# Fitting a minibinder to a bacterial DUF2442 protein

A surface that mixes nonpolar side chains, charges and exposed backbone poses a chemical problem: a binder must displace water while compensating the polar groups it covers. This site on a bacterial DUF2442 domain-containing protein is such a surface.

Target sequence: MPIEAASETDRAIGVIPAAPWRVKGLSILPDYRLAVTFQDGTSGVADLSAVTSAHDRGIYEPLKDPSYFKQARLQMGVVTWPNGADLDPAWMYEELTQFKTWSVPF

Starting minibinder, 71 residues: QRELSAEELYELADRAGELDDATLRRIARALGAASIEPDPFRPHAYSVRSRRGFRYRIFVKDGRITIIIPV

Here is the predicted structure of the unmutated complex.
Amino acid sequence: MPIEAASETDRAIGVIPAAPWRVKGLSILPDYRLAVTFQDGTSGVADLSAVTSAHDRGIYEPLKDPSYFKQARLQMGVVTWPNGADLDPAWMYEELTQFKTWSVPF
Amino acid sequence: QRELSAEELYELADRAGELDDATLRRIARALGAASIEPDPFRPHAYSVRSRRGFRYRIFVKDGRITIIIPV
């Protein structure tokens, strides 16, 4: 039997609602965009193209490189990059429950 | 304090509730924190460094802790 992560990330404790802002699906799209799906099925696109004109953003500067941008991954429901950059999961969730695209500010 | 597992961090964040002094002290104790500082690049996140050298990030939205991850 393959060893997979147990369903602990999906387990909700009885009196506390599950946190809906955890991302469960991530796809890299062209032009500095990410398709994301949350635990409750909400989905949409994070558009990070503003990073290309941003200045002095430290940990986010490597994202200007498309090959580095493509290294986005999920860590415990958070979109992250290898250098520790990440996207605020609850902010993204709030935006994508109201709109289909979030233009990420930098 | 040992590094918390993914399951432990998931439960810690889900049960944390509002970010107030009492909650922050509980989180700091659970993480073995030597420091908790506002993240210089993310407006609603904190960077945590434990006494044993483990690092975490705490995300906050509308006064509520949302997710804690290892970094």
């Amino acid at each position: 039997m393959p060893i997979e992560a147990a369903s602990e990330t999906d387990r909700a404790i009885g009196v506390i609602p599950a946190a809906p802002w955890r991302v469960k699906g991530l796809s890299i799209l062209p032009d500095y965009r990410l398709a994301v799906t949350f635990q409750d099925g909400t989905s949409g696109v994070a558009d990070l193209s503003a990073v290309t004109s941003a200045h002095d953003r430290g940990i986010y500067e490597p994202l200007k490189d498309p090959s580095y941008f493509k290294q986005a991954r999920l860590q415990m429901g958070v979109v992250t990059w290898p250098n520790g950059a990440d996207l605020d999961p609850a902010w993204m969730y709030e935006e994508l429950t109201q709109f289909k695209t979030w233009s990420v500010p930098f | 304090q040992r590094e918390l597992s993914a399951e432990e961090l998931y439960e810690l964040a889900d049960r944390a509730g509002e970010l107030d002094d009492a909650t922050l002290r509980r989180i700091a104790r659970a993480l073995g924190a030597a420091s908790i500082e506002p993240d210089p690049f993310r407006p609603h996140a904190y960077s945590v460094r434990s006494r044993r050298g483990f690092r975490y990030r705490i995300f906050v939205k509308d006064g509520r802790i949302t997710i804690i991850i290892p970094v």

All structures here are computed rather than measured, and each verdict on binding is a prediction drawn from a modeled interface. Each mutant is made from, and compared with, the best design so far, called the template. Changes are always in the binder, and target residues are identified as such.

## The first helix and the sheet face

Q: Tyr10 rests on target Arg22, His44 grazes target Asp88, and Phe59 covers target Val78, Asp86, Asp88 and Pro89. What follows from changing Tyr10 to Glu, His44 to Arg and Phe59 to Met?

A: Predicted binding is weaker, and no reliable bound structure emerges. Losing the Tyr and Phe rings may cost packing, but the changes cannot be judged separately.

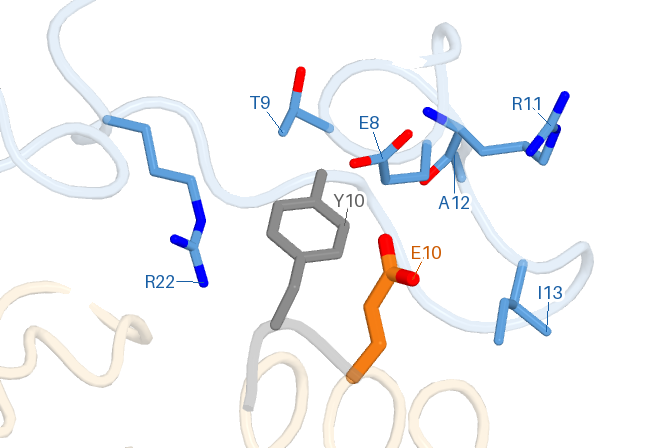
Tyr10 to Glu overlaid on the template's pose, with the old side chain gray, the new one orange and target residues, including Arg11 and Arg22, blue. Only one of the repeated predictions is pictured each time, with dashes for its possible hydrogen bonds; the discussion ignores those that don't recur across predictions.

Q: Binder Arg57 forms a salt bridge with target Asp86 and a hydrogen bond to the target's Gly84 backbone. Asp14 brushes target Ile16, and Arg64 has no steady partner. How do Asp14 to Ser, Arg57 to Leu and Arg64 to Ala fare?

A: Together they are predicted to destabilize the complex, leaving its geometry uncertain. Leucine cannot supply the polar bonds of binder Arg57, which may contribute.

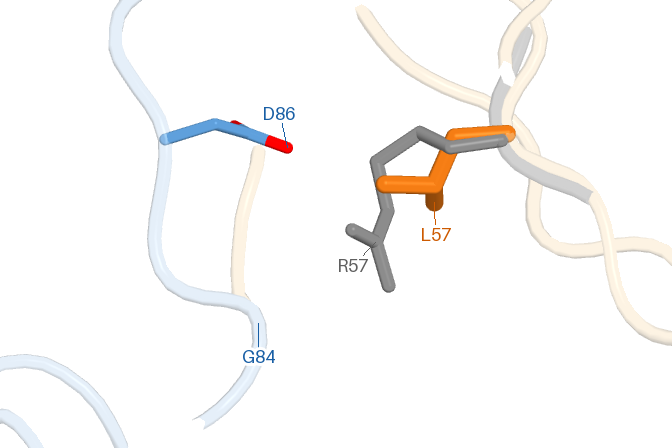
Binder Arg57 to Leu, overlaid on the template's pose beside target Gly84 and Asp86.

Q: Ile67 lies against target Trp21, Arg22, Val78 and Pro89, sharing Arg22 with binder Tyr10 and the latter pair with binder Phe59. What about Tyr10 to Asn, Phe59 to Tyr and Ile67 to Tyr?

A: The mutant has weaker predicted binding and cannot be placed with confidence. The bulkier tyrosines might crowd their shared patch, or the loss of Tyr10 might matter.

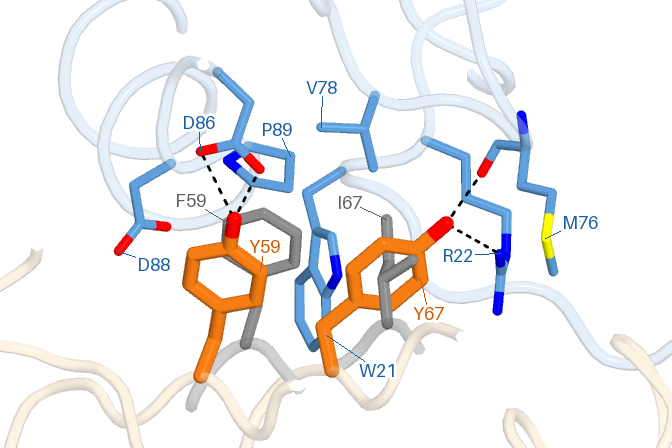
Ile67 to Tyr and Phe59 to Tyr, with target Trp21, Val78 and Pro89.

Q: Lys61, on the third strand, touches target Ala90 and forms a salt bridge with target Glu94. What does Lys61 to His do?

A: Predicted binding is about the same, so the template stays. Histidine packs against both target residues, suggesting that this salt bridge is replaceable.

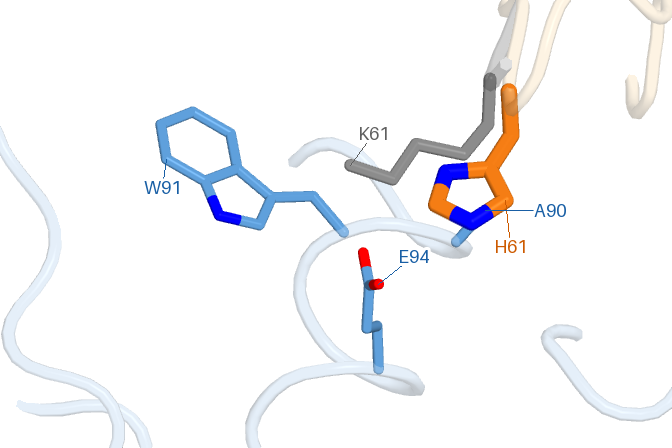
Lys61 to His, with target Ala90, Trp91 and Glu94.

Q: On the same strand, Phe59 spans target Val78, Asp86, Asp88 and Pro89. How does Phe59 to Asp compare?

A: It is predicted to destabilize the complex, and no dependable pose results. The change probably removes nonpolar cover while setting a negative charge beside the target's aspartates.

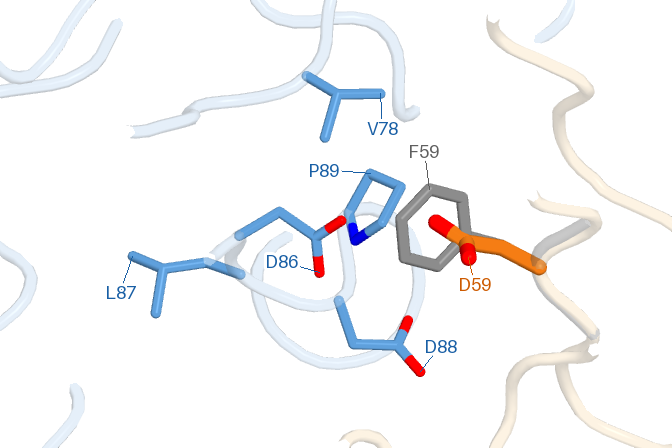
Phe59 to Asp, overlaid on the template's pose near target Val78, Asp86, Asp88 and Pro89.

## The loop at position 41 and the strands

Q: Phe41 leans on target Arg57, Gly58 and Tyr60, and Lys61 pairs with target Glu94. Pro70 touches target Met76 and makes a backbone hydrogen bond to target Gln75. What comes of Phe41 to Pro, Lys61 to Arg and Pro70 to Glu?

A: Weaker binding is predicted, with no clear docking arrangement. Adding one proline and removing another could alter the backbone's shape.

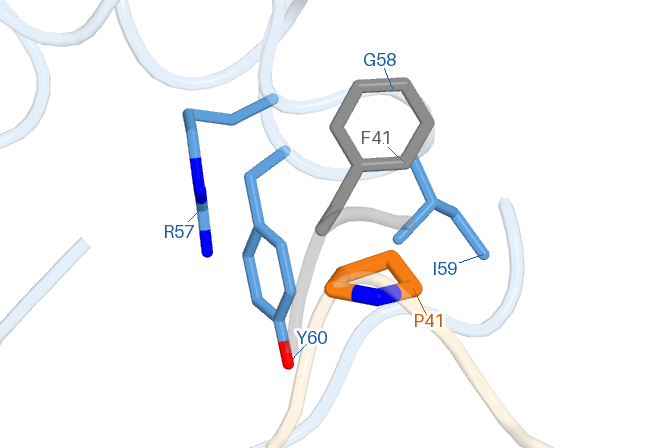
Phe41 to Pro, with target Arg57, Gly58, Ile59 and Tyr60.

Q: Phe41 reaches from a binder loop to target Arg57, Gly58 and Tyr60. What is the effect of Phe41 to Asp?

A: Predicted binding is far stronger, and this mutant becomes the template. Asp41 rests against target Ile59, and Tyr10 gains a hydrogen bond to the target's Met76 backbone. Binder Arg57 loses its bond to target Gly84, while Ile67 and Ile69 ease away from target Arg22 and Met76, respectively.

A short, negative side chain may suit the neighborhood of target Arg57, though no salt bridge to it appears. The contacts alone do not explain so large a gain.

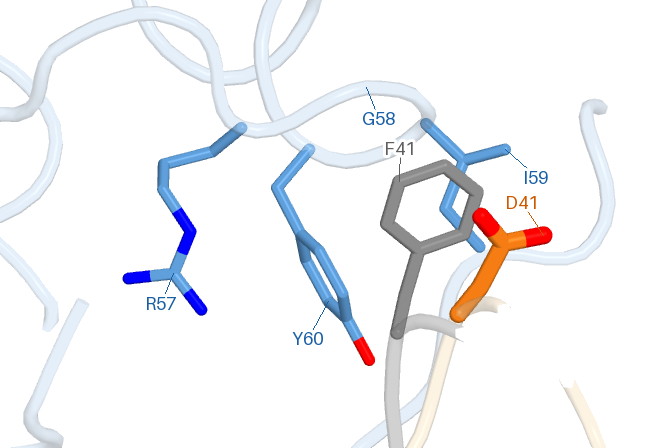
Phe41 to Asp, with target Arg57, Gly58, Ile59 and Tyr60.

Q: Lys61 now meets target Ala90, Trp91 and Glu94, Ile69 skims target Gln75, Met76 and Val78, and Pro70 holds target Gln75 and Met76. How do Lys61 to Met, Ile69 to Leu and Pro70 to Tyr fare?

A: They are predicted to destabilize the complex greatly, and the binder's position is unresolved. A lost polar partner for target Glu94 or a reshaped fourth strand could be responsible.

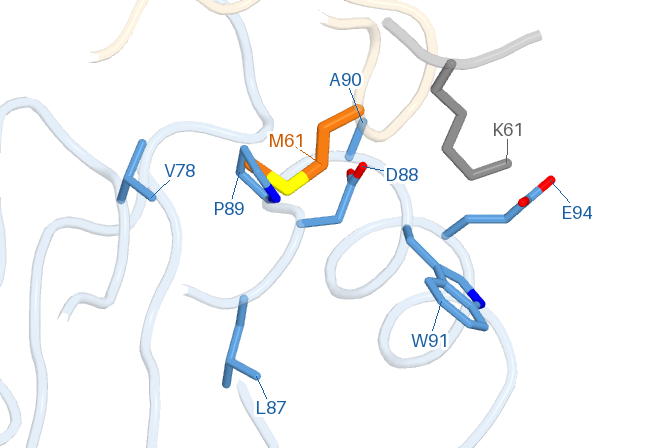
Lys61 to Met, overlaid on the template's pose near target Ala90, Trp91 and Glu94.

Q: Asp41 sits against target Ile59. What happens with Asp41 to Gly?

A: Predicted binding becomes much weaker, without a trustworthy pose. Glycine removes both side chain and charge, and may loosen the loop.

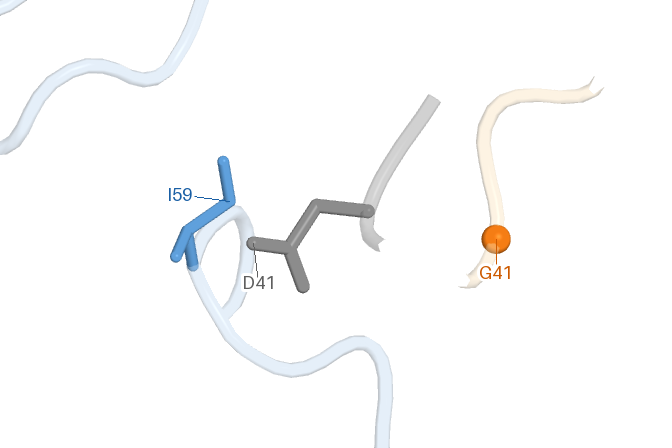
Asp41 to Gly, overlaid on the template's pose beside target Ile59.

## The helix and loop flanking the sheet

Q: Tyr10 packs against target Arg22 and Met76 and hydrogen-bonds to the latter's backbone. What does Tyr10 to Asn do alone?

A: Far weaker binding is predicted. Asn10 keeps only target Arg22, presumably being too short to reach target Met76. Binder Arg57 regains its bond to target Gly84 and Ile69 settles onto target Met76 and Val78, but these gains do not compensate.

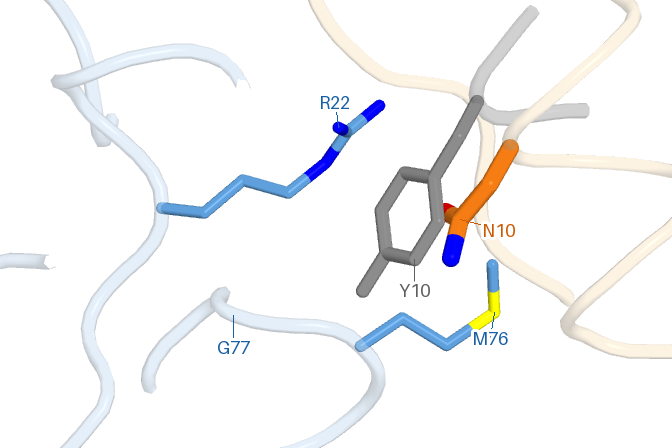
Tyr10 to Asn, with target Arg22, Met76 and Gly77.

Q: Along the first helix, Glu7 has no lasting target contact, Glu11 grazes target Ile16, and Asp14 now packs against that isoleucine and forms a salt bridge with target Arg22. What about Glu7 to Ile, Glu11 to Leu and Asp14 to Leu?

A: This set is predicted to destabilize the complex severely, and no convincing pose is found. The nonpolar replacements cannot balance target Arg22's charge, which is one plausible cause.

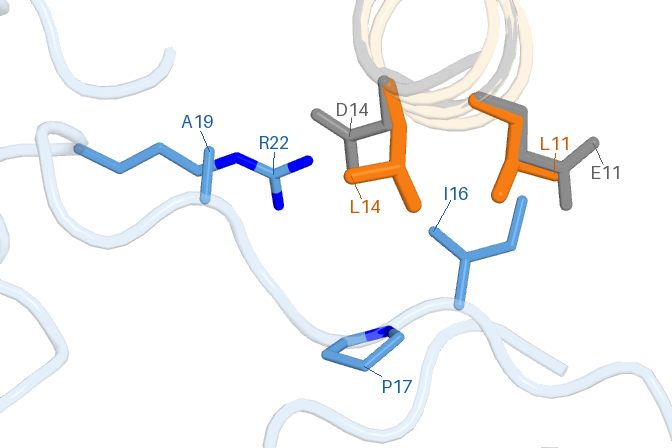
Asp14 to Leu and Glu11 to Leu, overlaid on the template's pose near target Ile16 and Arg22.

Q: Back in the loop, Asp41 contacts target Ile59. How does Asp41 to Gln compare?

A: Predicted binding is far weaker and the placement uncertain. Glutamine is polar but longer and neutral, so aspartate's charge, its length or both seem to matter.

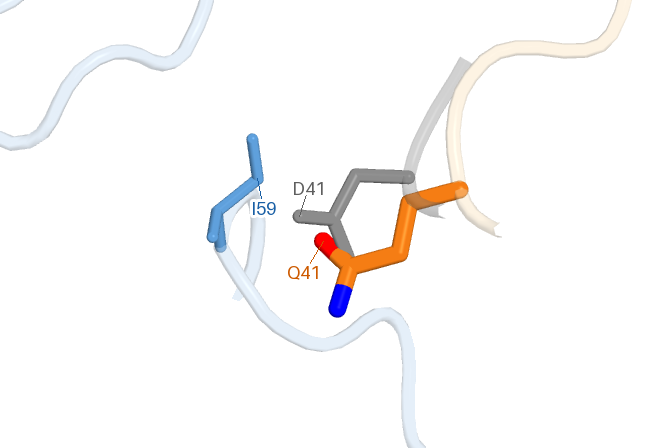
Asp41 to Gln, overlaid on the template's pose beside target Ile59.

## Around target Trp21 and Arg22

Q: Thr66, on the fourth strand, touches target Trp21 and Ala90 and makes a backbone hydrogen bond to that tryptophan. What follows from Thr66 to Val?

A: The change is predicted to destabilize the complex greatly, leaving no reliable structure. Valine has a similar shape and the same backbone, so the missing hydroxyl may matter, although the template's contacts do not show why.

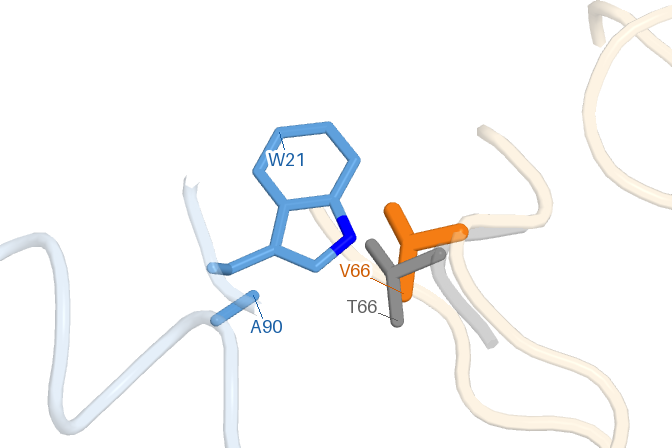
Thr66 to Val, with target Trp21 and Ala90.

Q: Glu7 lacks a steady partner, Arg64 lies on target Trp21, and Ile67 meets target Trp21, Val78 and Pro89. What comes of Glu7 to His, Arg64 to Ile and Ile67 to Val?

A: The mutant has much weaker predicted binding. His7 and Ile64 make no stable target contact, and Val67 retains only target Val78, although binder Arg57 recovers its bond to target Gly84. Uncovering target Trp21 is a likely cost, to which both shortened side chains could contribute.

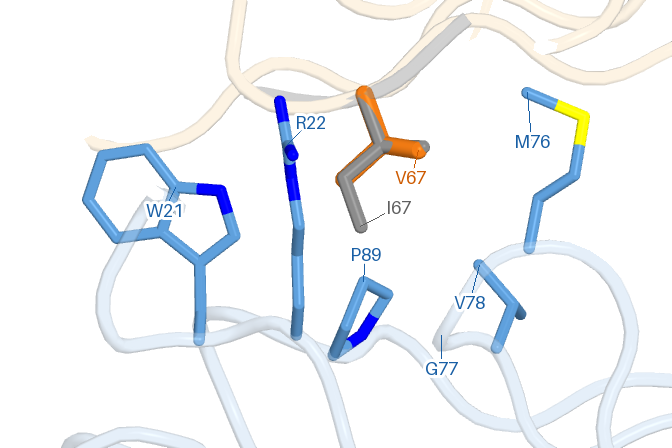
Ile67 to Val, with target Trp21, Val78 and Pro89.

Q: Asp14 touches target Ile16 and pairs with the charge of target Arg22. What is the effect of Asp14 to Trp?

A: Binding is predicted to be far weaker, with no well-defined pose. Tryptophan cannot form the salt bridge and may also be too bulky here.

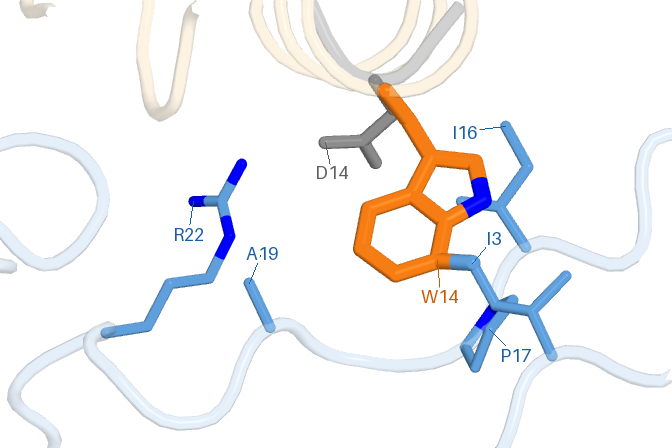
Asp14 to Trp, with target Ile16, Pro17, Ala19 and Arg22.

## The target's acidic residues and Met76

Q: Ala6 touches target Met76. Arg42 forms a salt bridge with target Asp86 and bonds to the target's Gly84 backbone, while Lys61 pairs with target Glu94. How do Ala6 to Gln, Arg42 to Lys and Lys61 to His fare?

A: They are predicted to stabilize the complex, and all three enter the template. Gln6 stays on target Met76. Lys42 keeps the salt bridge and hydrogen-bonds to target Tyr60 and the target's Asp86 backbone. His61 packs against target Ala90 and Trp91 and hydrogen-bonds to target Glu94. Binder Arg57 regains target Gly84, and Ile69 regains target Met76.

The richer polar network around target Asp86 may explain the gain. His61 alone made little difference on the starting template, but no single change can be credited here.

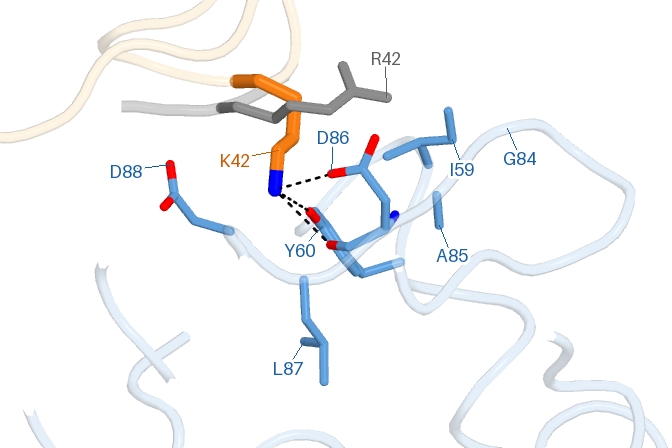
Arg42 to Lys, with target Tyr60, Gly84 and Asp86.

Q: Asp14 pairs with target Arg22, Phe59 covers target Val78, Asp86 and Pro89, and Asp62 sits near the like charge of target Glu94. What about Asp14 to Leu, Phe59 to Tyr and Asp62 to Thr?

A: Predicted binding is much weaker, and the bound arrangement is unclear. Any relief of repulsion is perhaps outweighed by the lost salt bridge or the added hydroxyl at position 59.

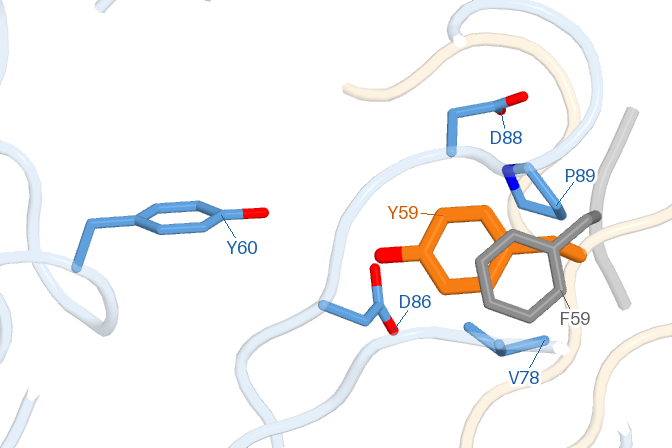
Phe59 to Tyr, overlaid on the template's pose near target Val78, Asp86 and Pro89.

Q: Tyr10 bonds to the target's Met76 backbone, while Thr66 and Pro70 make backbone hydrogen bonds to target Trp21 and Gln75, respectively. What follows from Tyr10 to Trp, Thr66 to Val and Pro70 to Thr?

A: The combination is predicted to destabilize the complex greatly and yields no credible pose. Thr66 to Val was costly alone on the previous template and may suffice, so the other changes cannot be judged.

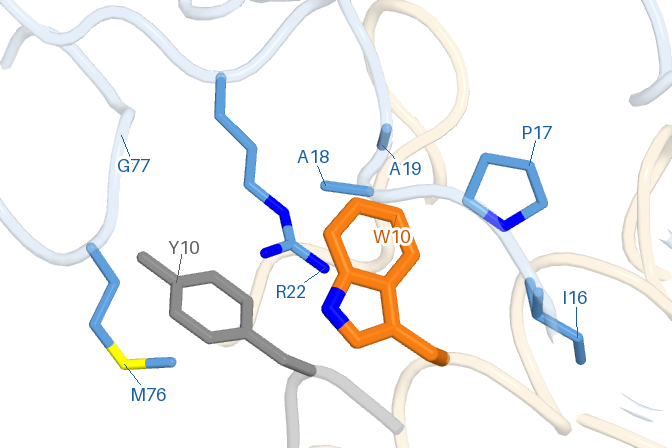
Tyr10 to Trp, overlaid on the template's pose near target Arg22, Met76 and Gly77.

## The whole interface

The best design overall carries Ala6 to Gln, Phe41 to Asp, Arg42 to Lys and Lys61 to His. Its interface is modeled with confidence, and its predicted binding is far stronger than the starting design's.

Final sequence: QRELSQEELYELADRAGELDDATLRRIARALGAASIEPDPDKPHAYSVRSRRGFRYRIFVHDGRITIIIPV

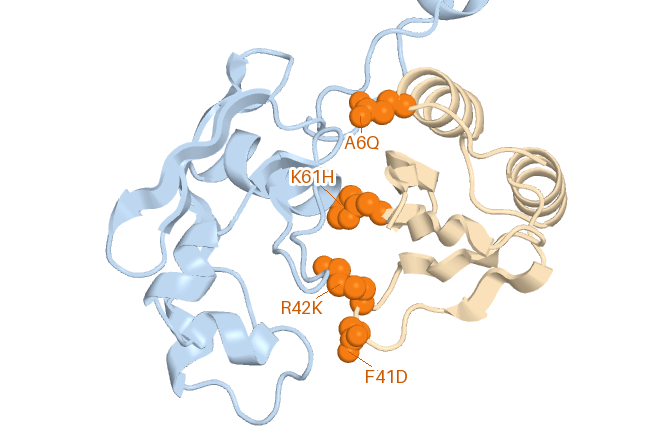
The final complex, with the target pale blue, the binder pale orange and side chains that differ from the start as orange spheres.

The predictions favor a nonpolar center, with binder Phe59 and Ile67 over target Val78 and Pro89. Beside it, Thr66 and Pro70 secure the fourth strand through backbone hydrogen bonds, and Arg64, Thr66 and Ile67 cover target Trp21.

Around that center, they favor polar side chains of particular reach: Tyr10 for the target's Met76 backbone, Asp14 for target Arg22, and the short, acidic Asp41 beside target Ile59. Positive binder residues at 42 and 57 complement target Asp86, and either Lys or His at 61 suits target Glu94.

Single changes argue against an acid at 59, Asn at 10, Trp at 14, Val at 66, and Phe, Gly or Gln at 41. Combined changes suggest, less firmly, avoiding a smaller or larger side chain at 67 and nonpolar replacements for the binder's salt-bridging residues.